# Designing a nanobody against a DUF3889 domain

The target is a DUF3889 domain-containing protein from Bacillaceae. The binder, a nanobody, meets it where a helix lies beside a strand, a site that mixes hydrophobic and charged side chains. Every structure and outcome here is computed, and none rests on a binding measurement.

Target sequence: MNRILILLLLCLPAVLVQEQTQASAEAHVQSYEEYGRVAMKKTMEKYPGAQITDYLHVGKKTKGIISTETFKLVLKERGKTFEIFVYVEYNEKTKKVTNVTFKDA

Starting nanobody: QVQLVESGGGLVQPGGSLRLSCAASGSTVTFLLMGWYRQAPGEQRESVASMNRRGQAFYADSVKGRFTISRDNAKNTVALQMNSLKPEDTAVYYCHAFVYRGGELLDYWGQGTQVTVSS

Numbering is sequential along each chain, without an antibody scheme. Target residues are always labeled as such, and all others belong to the binder.

At the start, the binder's CDR3 loop covers target R37, M40 and M44 in the helix, while CDR1 and CDR2 lie along the strand from target I52 to L56. Each step is compared with the reference, the best design so far.

## Step 1: R53Y + Q56S

What happens when CDR2 receives R53Y + Q56S? The pair is computed to be neutral, so the reference stays. In a shifted pose, a hydrogen bond from R53 to the backbone of target T53 gives way to a backbone hydrogen bond between Y53 and target D54. The short S56 only grazes target L56, which Q56 rested against. Neither original side chain seems essential here.

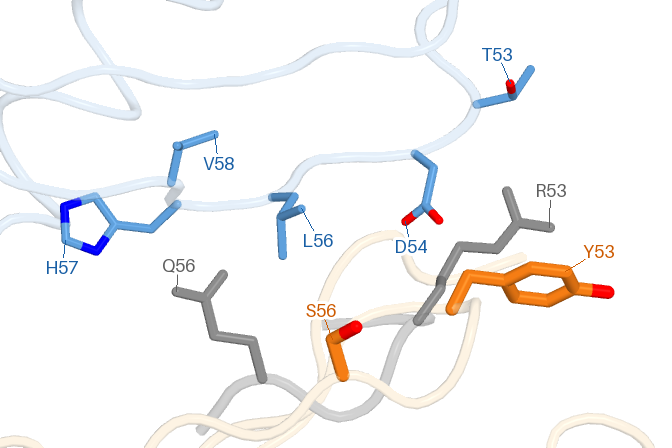
R53Y + Q56S near target T53, D54 and L56, with old side chains gray, new ones orange and target residues blue. Dashes in these pictures mark polar contacts in a single prediction; a bond that most other predictions lack is treated as absent in the text.

## Step 2: N52G + G103D

How does N52G in CDR2 fare with G103D in CDR3? Together they are computed to be unfavorable, and no reliable pose emerges. N52 only brushed target D54, Y55 and L56, and G103 only brushed target M44, so these contacts explain little. Moving a glycine from one loop to another may alter the shape of both.

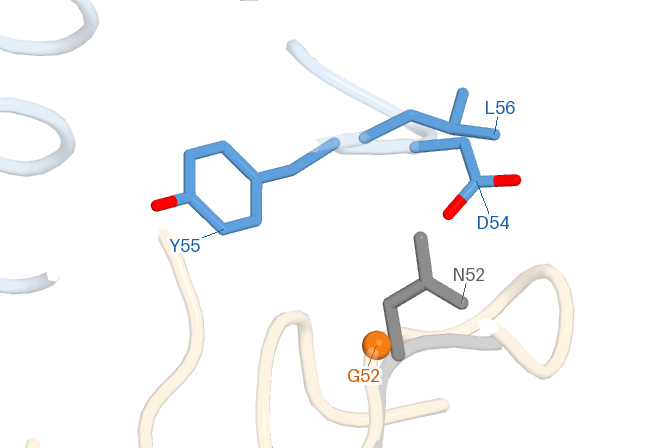
N52G overlaid on the earlier pose, beside target D54, Y55 and L56.

## Step 3: N52F + R53N

What does N52F + R53N do in CDR2? The computed effect is about nil, and the reference stands. F52 reaches target Y32, Y55, L56 and H57, while N53 leans on target D54 without the old backbone bond. As the pose shifts, L32 trades target T53 for M40 and Y55, and L33 trades target Y55 for E33. A ring fits at position 52, but broader contact brings no net gain.

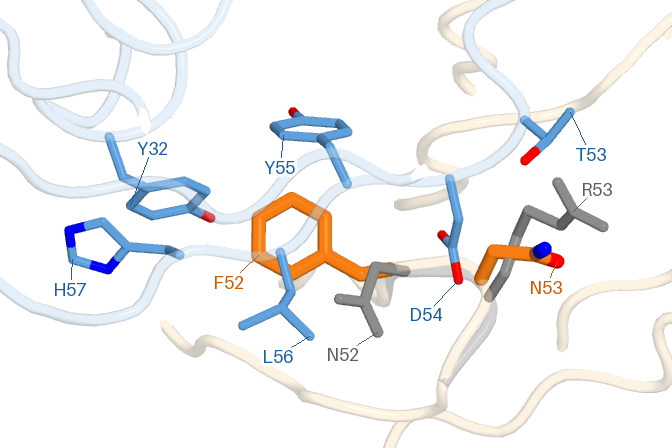
N52F + R53N near target Y32, D54, Y55 and H57, with the old binder overlaid on the new pose.

## Step 4: R54W + G103I

What follows from two hydrophobic substitutions, R54W + G103I? They are computed to be unfavorable, leaving the binder's placement uncertain. R54 formed salt bridges with target D54 and E83, which tryptophan cannot do. That loss is a plausible cause, although the branched I103 could also strain CDR3.

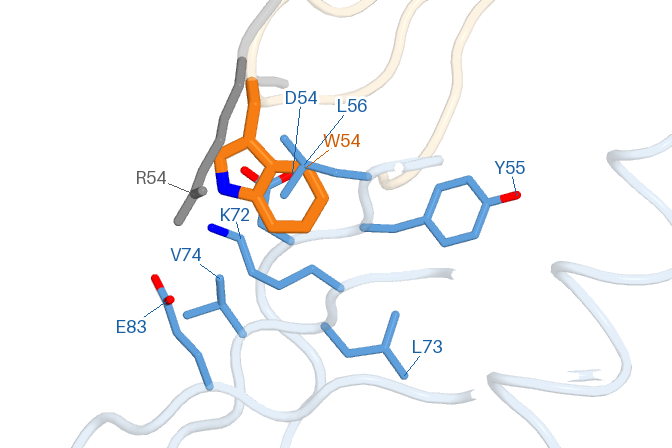
R54W overlaid on the earlier pose, near target D54, K72 and E83.

## Step 5: R53Y + F98W

How does R53Y combine with F98W in CDR3? The result is computed to be unfavorable, with no dependable pose. F98 lay against target R37 and M40. Since R53Y was tolerated in step 1, suspicion falls on tryptophan, whose double ring may be too large for this spot on the helix.

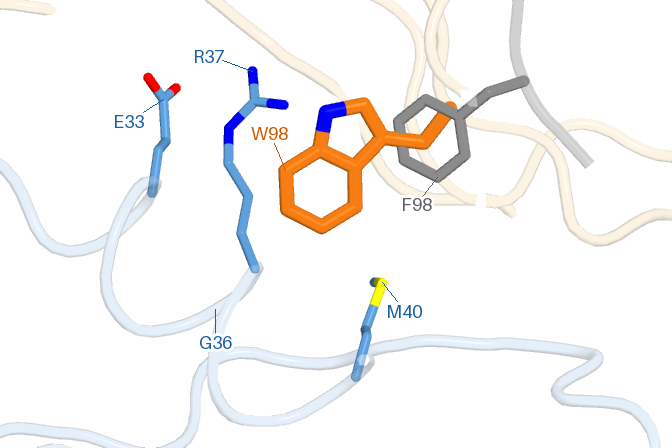
F98W beside target G36, R37 and M40.

## Step 6: R54H + G103F

What about R54H + G103F? This pair is computed to be unfavorable, and the complex is poorly defined. Histidine is shorter than arginine and mostly uncharged, making it a weak substitute beside target D54 and E83. F103 also adds bulk where glycine skimmed target M44, so the cause remains ambiguous.

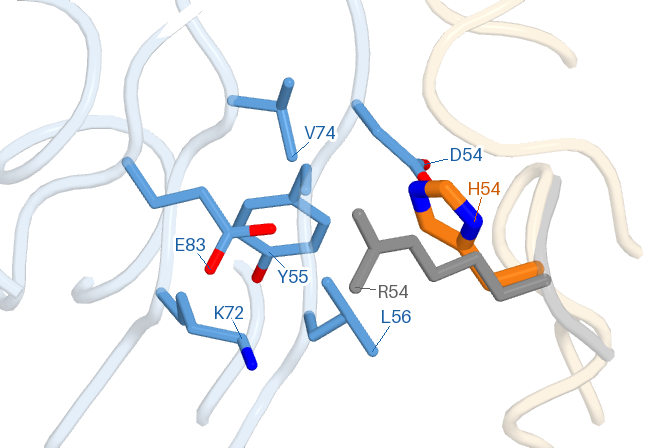
R54H overlaid on the earlier pose, near target D54 and E83.

## Step 7: R54K + F98L

How does the design respond to R54K + F98L? The change is computed to be neutral and is not kept. In a shifted pose, K54 retains the salt bridge to target E83 and makes a backbone hydrogen bond with target D54. L98 still meets target M40 but loses target R37. Beside steps 4 and 6, this suggests that positive charge matters at position 54.

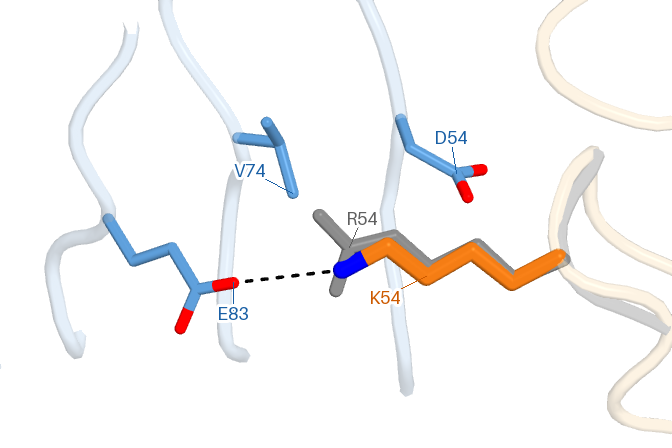
R54K near target D54 and E83, with the old binder overlaid on the new pose.

## Step 8: S50R + R54Y

What if CDR2 carries S50R + R54Y? The outcome is computed to be unfavorable, and no clear binding mode appears. Tyrosine removes the charge that paired with target D54 and E83. An arginine at position 50, where serine had no steady contact, evidently does not compensate and may add crowding.

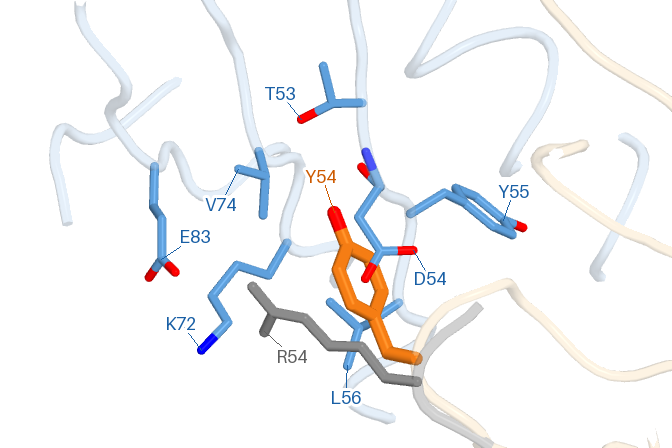
R54Y overlaid on the earlier pose, near target D54 and E83.

## Step 9: N52G + Q56S

What comes of trimming CDR2 with N52G + Q56S? The trimmed loop is computed to be unfavorable, with the pose unresolved. Q56S, beside target L56, was tolerated in step 1, whereas N52G has now appeared in two setbacks. Position 52 may need a side chain to steady the loop against the target strand.

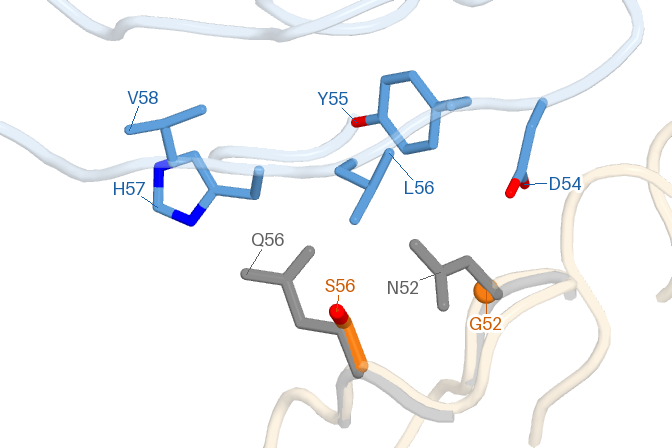
N52G + Q56S overlaid on the earlier pose, along target D54, Y55 and L56.

## Step 10: G103M + E104Y

How does CDR3 take G103M + E104Y? These substitutions are computed to be unfavorable and yield no trustworthy pose. G103 was only marginally in touch with target M44, and E104 had no lasting partner. The contacts do not explain the result, though a change in loop shape might.

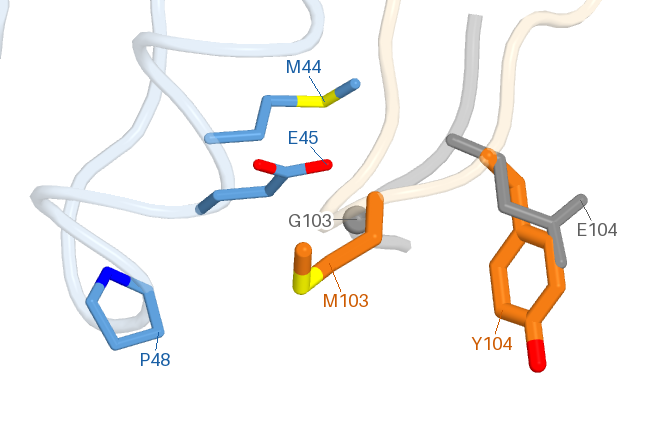
G103M + E104Y overlaid on the earlier pose, near target M44, E45 and P48.

## Step 11: F58Y + G103K

What is the effect of F58Y in CDR2 with G103K? It is computed to be neutral, leaving the reference in place. Y58 keeps the ring contact with target Y32, and K103 grazes target P48. The shifted pose adds a hydrogen bond from S50 to target Y32 and brings Y100 against target M40. Position 103 can therefore accept something other than glycine.

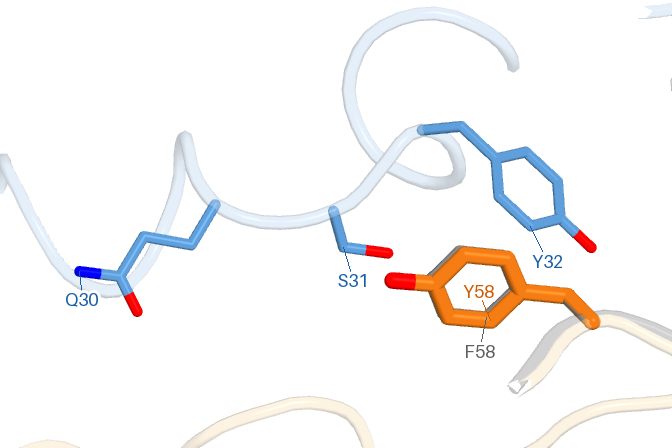
F58Y beside target Y32, with the old binder overlaid on the new pose.

## Step 12: L33S + Y100F

How does L33S in CDR1 fare with Y100F in CDR3? The pair is computed to be favorable and becomes the reference. L33 lay against target Y55, whereas the small, polar S33 hydrogen-bonds to target E33. The pose shifts, and L32 takes up contact with target Y55. F100 touches target M44, Q51 and I52 just as tyrosine did, so the hydroxyl seems dispensable. Neither substitution can be credited alone.

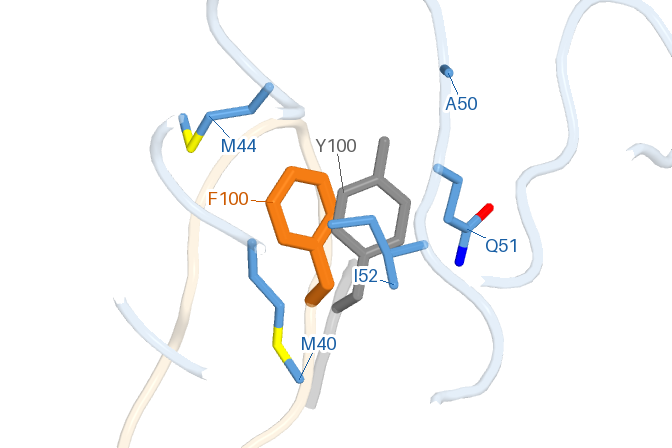
Y100F near target M44, Q51 and I52, with the old binder overlaid on the new pose.

## Step 13: F98Y + F100M

What does F98Y + F100M do in CDR3? It is computed to be strongly favorable, and this design, still carrying S33, is the new reference. F98 touched target E33, R37 and M40. Y98 nestles against target G36, R37, M40 and Y55 and hydrogen-bonds to the backbone of target R37. M100 only skims target M44 and I52.

The pose moves, bringing framework Q44 to target K95 and F58 to target G59. S33 loses its hydrogen bond, L32 leaves target Y55, and R53 lifts off target D54. Tyrosine may anchor the binder between helix and strand while flexible methionine lets it settle, but their contributions are not separated.

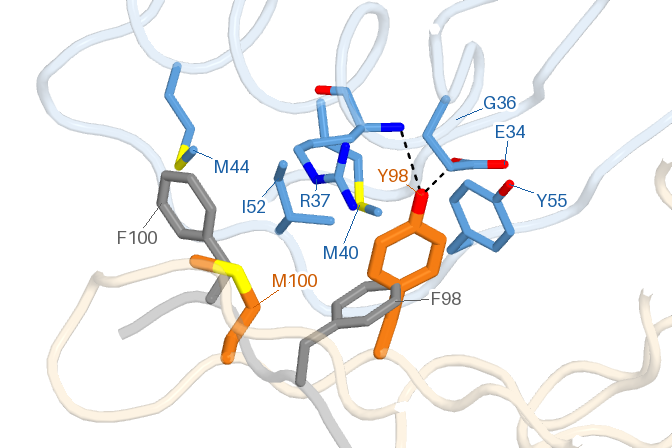
F98Y + F100M among target G36, R37, M40, M44 and Y55.

## Step 14: L32S + S50R

What happens with L32S in CDR1 and S50R in CDR2? The combination is computed to be strongly unfavorable, and the pose becomes unreliable. Serine removes the hydrophobic side chain that rested on target T53. Arginine may crowd the space where S50 brushed target H57. Either could be responsible.

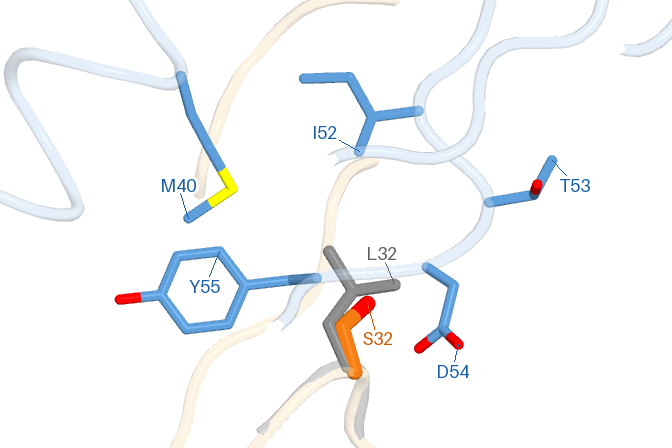
L32S overlaid on the earlier pose, near target I52, T53 and Y55.

## Step 15: F58I + Y98W

How does the reference respond to F58I + Y98W? The computed effect is very unfavorable, with no convincing placement. Isoleucine removes the ring that covered target H57 and G59. Tryptophan lacks tyrosine's hydroxyl and, as in step 5, may be too bulky beside target R37 and M40.

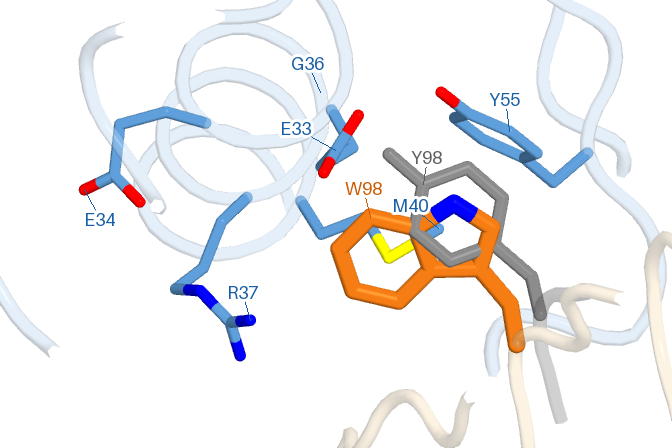
Y98W near target G36, R37, M40 and Y55.

## Step 16: Q56V + F58N

What does Q56V + F58N bring to CDR2? This pair is computed to be highly unfavorable. V56 keeps contact with target L56, but N58 only grazes target Y32 and H57. The binder shifts, Q44 leaves target K95, and the Y98 hydrogen bond moves from the backbone of target R37 to that of target E33. New contacts, from L32 to target I52 and S50 to target Y32, do not compensate. Losing the ring at position 58 is the likelier cause.

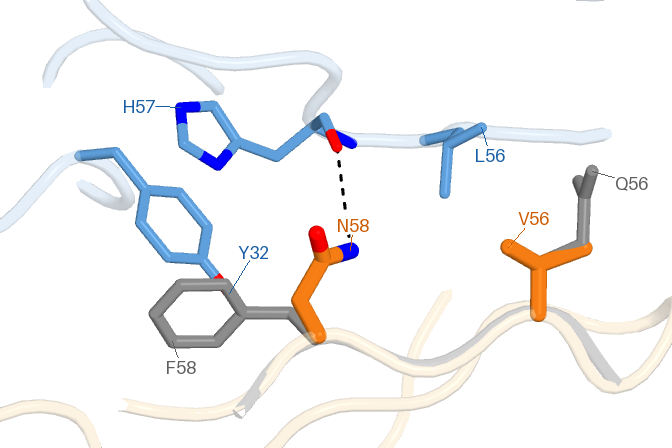
Q56V + F58N near target Y32, L56 and H57, with the old binder overlaid on the new pose.

## Step 17: R53T + F58R

How does CDR2 fare with R53T + F58R? The change is computed to be unfavorable by a wide margin. T53 hydrogen-bonds to target D54, and R54 gains a salt bridge with target E83, but R58 holds only target H57. In the shifted pose, Q44 leaves target K95, N52 loses its bond to the backbone of target Y55, and Y98 no longer rests against target R37. Added polar contacts apparently cannot offset a displaced interface.

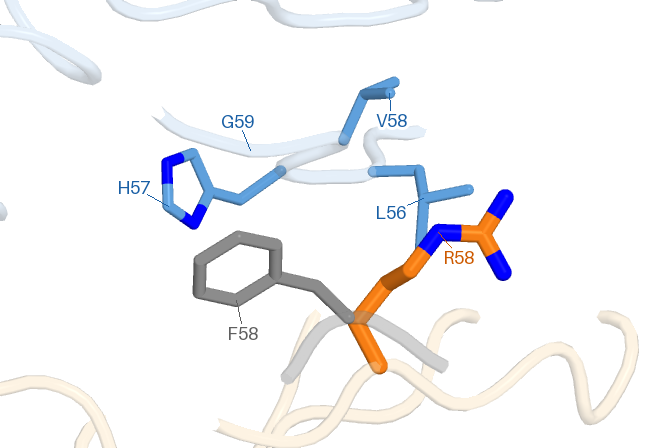
F58R beside target L56, H57 and G59.

## Step 18: S50D + F58Y

What results from S50D + F58Y in CDR2? The pair is computed to be neutral, so the reference is retained. Y58 covers target H57 and G59 as phenylalanine did, consistent with a preference for a flat ring. D50 turns a glancing contact with target H57 into a hydrogen bond, and L105 reaches target M44, without net benefit.

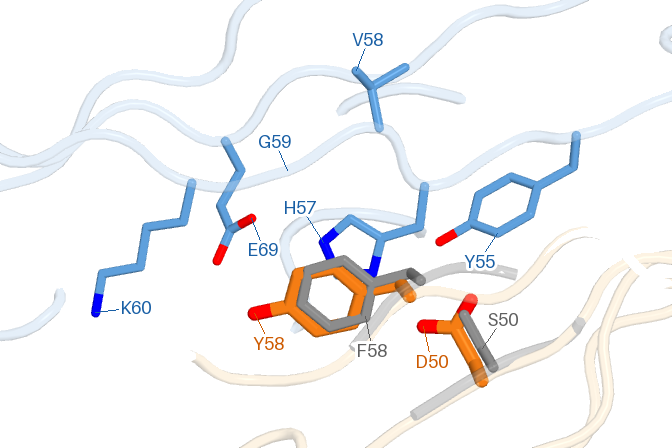
S50D + F58Y near target H57 and G59.

## Step 19: L32I + S33Y

How does CDR1 take L32I + S33Y? These substitutions are computed to be strongly unfavorable, and no well-defined pose remains. Isoleucine branches closer to the backbone than leucine, which may spoil the fit against target T53. Tyrosine may be too large where S33 sits against target Y55.

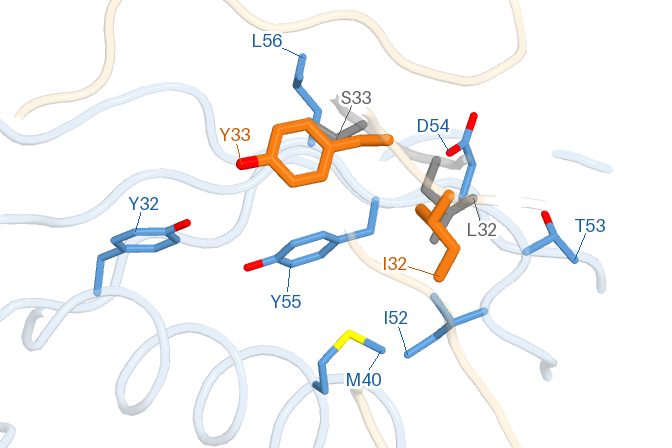
L32I + S33Y near target T53, D54 and Y55.

## The resulting design

The best design comes from step 13 and carries L33S + F98Y + Y100M relative to the start. It is computed to be far more favorable, with a confidently predicted interface.

Final nanobody: QVQLVESGGGLVQPGGSLRLSCAASGSTVTFLSMGWYRQAPGEQRESVASMNRRGQAFYADSVKGRFTISRDNAKNTVALQMNSLKPEDTAVYYCHAYVMRGGELLDYWGQGTQVTVSS

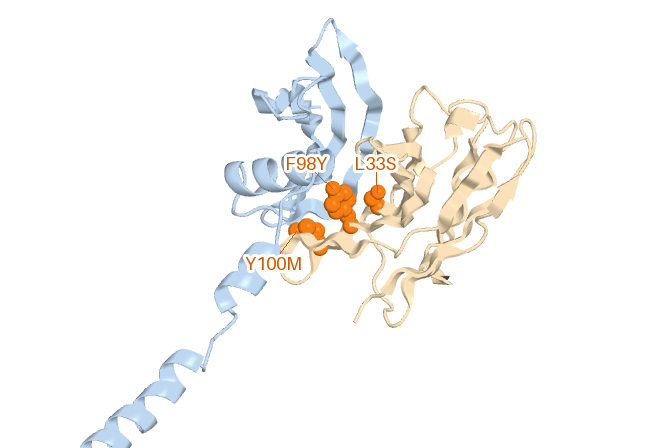
The whole final complex, with the target pale blue, the binder pale orange and side chains that differ from the start as orange spheres.

## What this target wants

At the helix, the predictions favor tyrosine at position 98, spanning target G36, R37 and M40 and reaching target Y55, paired with methionine at 100. Hydrophobic L105 and the salt bridge from D107 to target R37 support it. Framework Y37 and W109 meet target E34, and Q44 meets target K95, although these supporting positions were never varied.

Along the strand, the predictions favor leucine at 32, a small serine at 33, a positive charge at 54 near target D54 and E83, and phenylalanine or tyrosine at 58 over target H57 and G59. N52 and R53 hydrogen-bond to the strand's backbone, though positions 52, 53 and 56 accepted some alternatives in the starting design.

Because substitutions came in pairs, the cautions are inferences. The predictions argue against tryptophan at 98, glycine at 52, arginine at 50, uncharged rings at 54 and the loss of the ring at 58. They also discourage reshaping positions 32 and 33 together or placing large hydrophobic side chains at 103.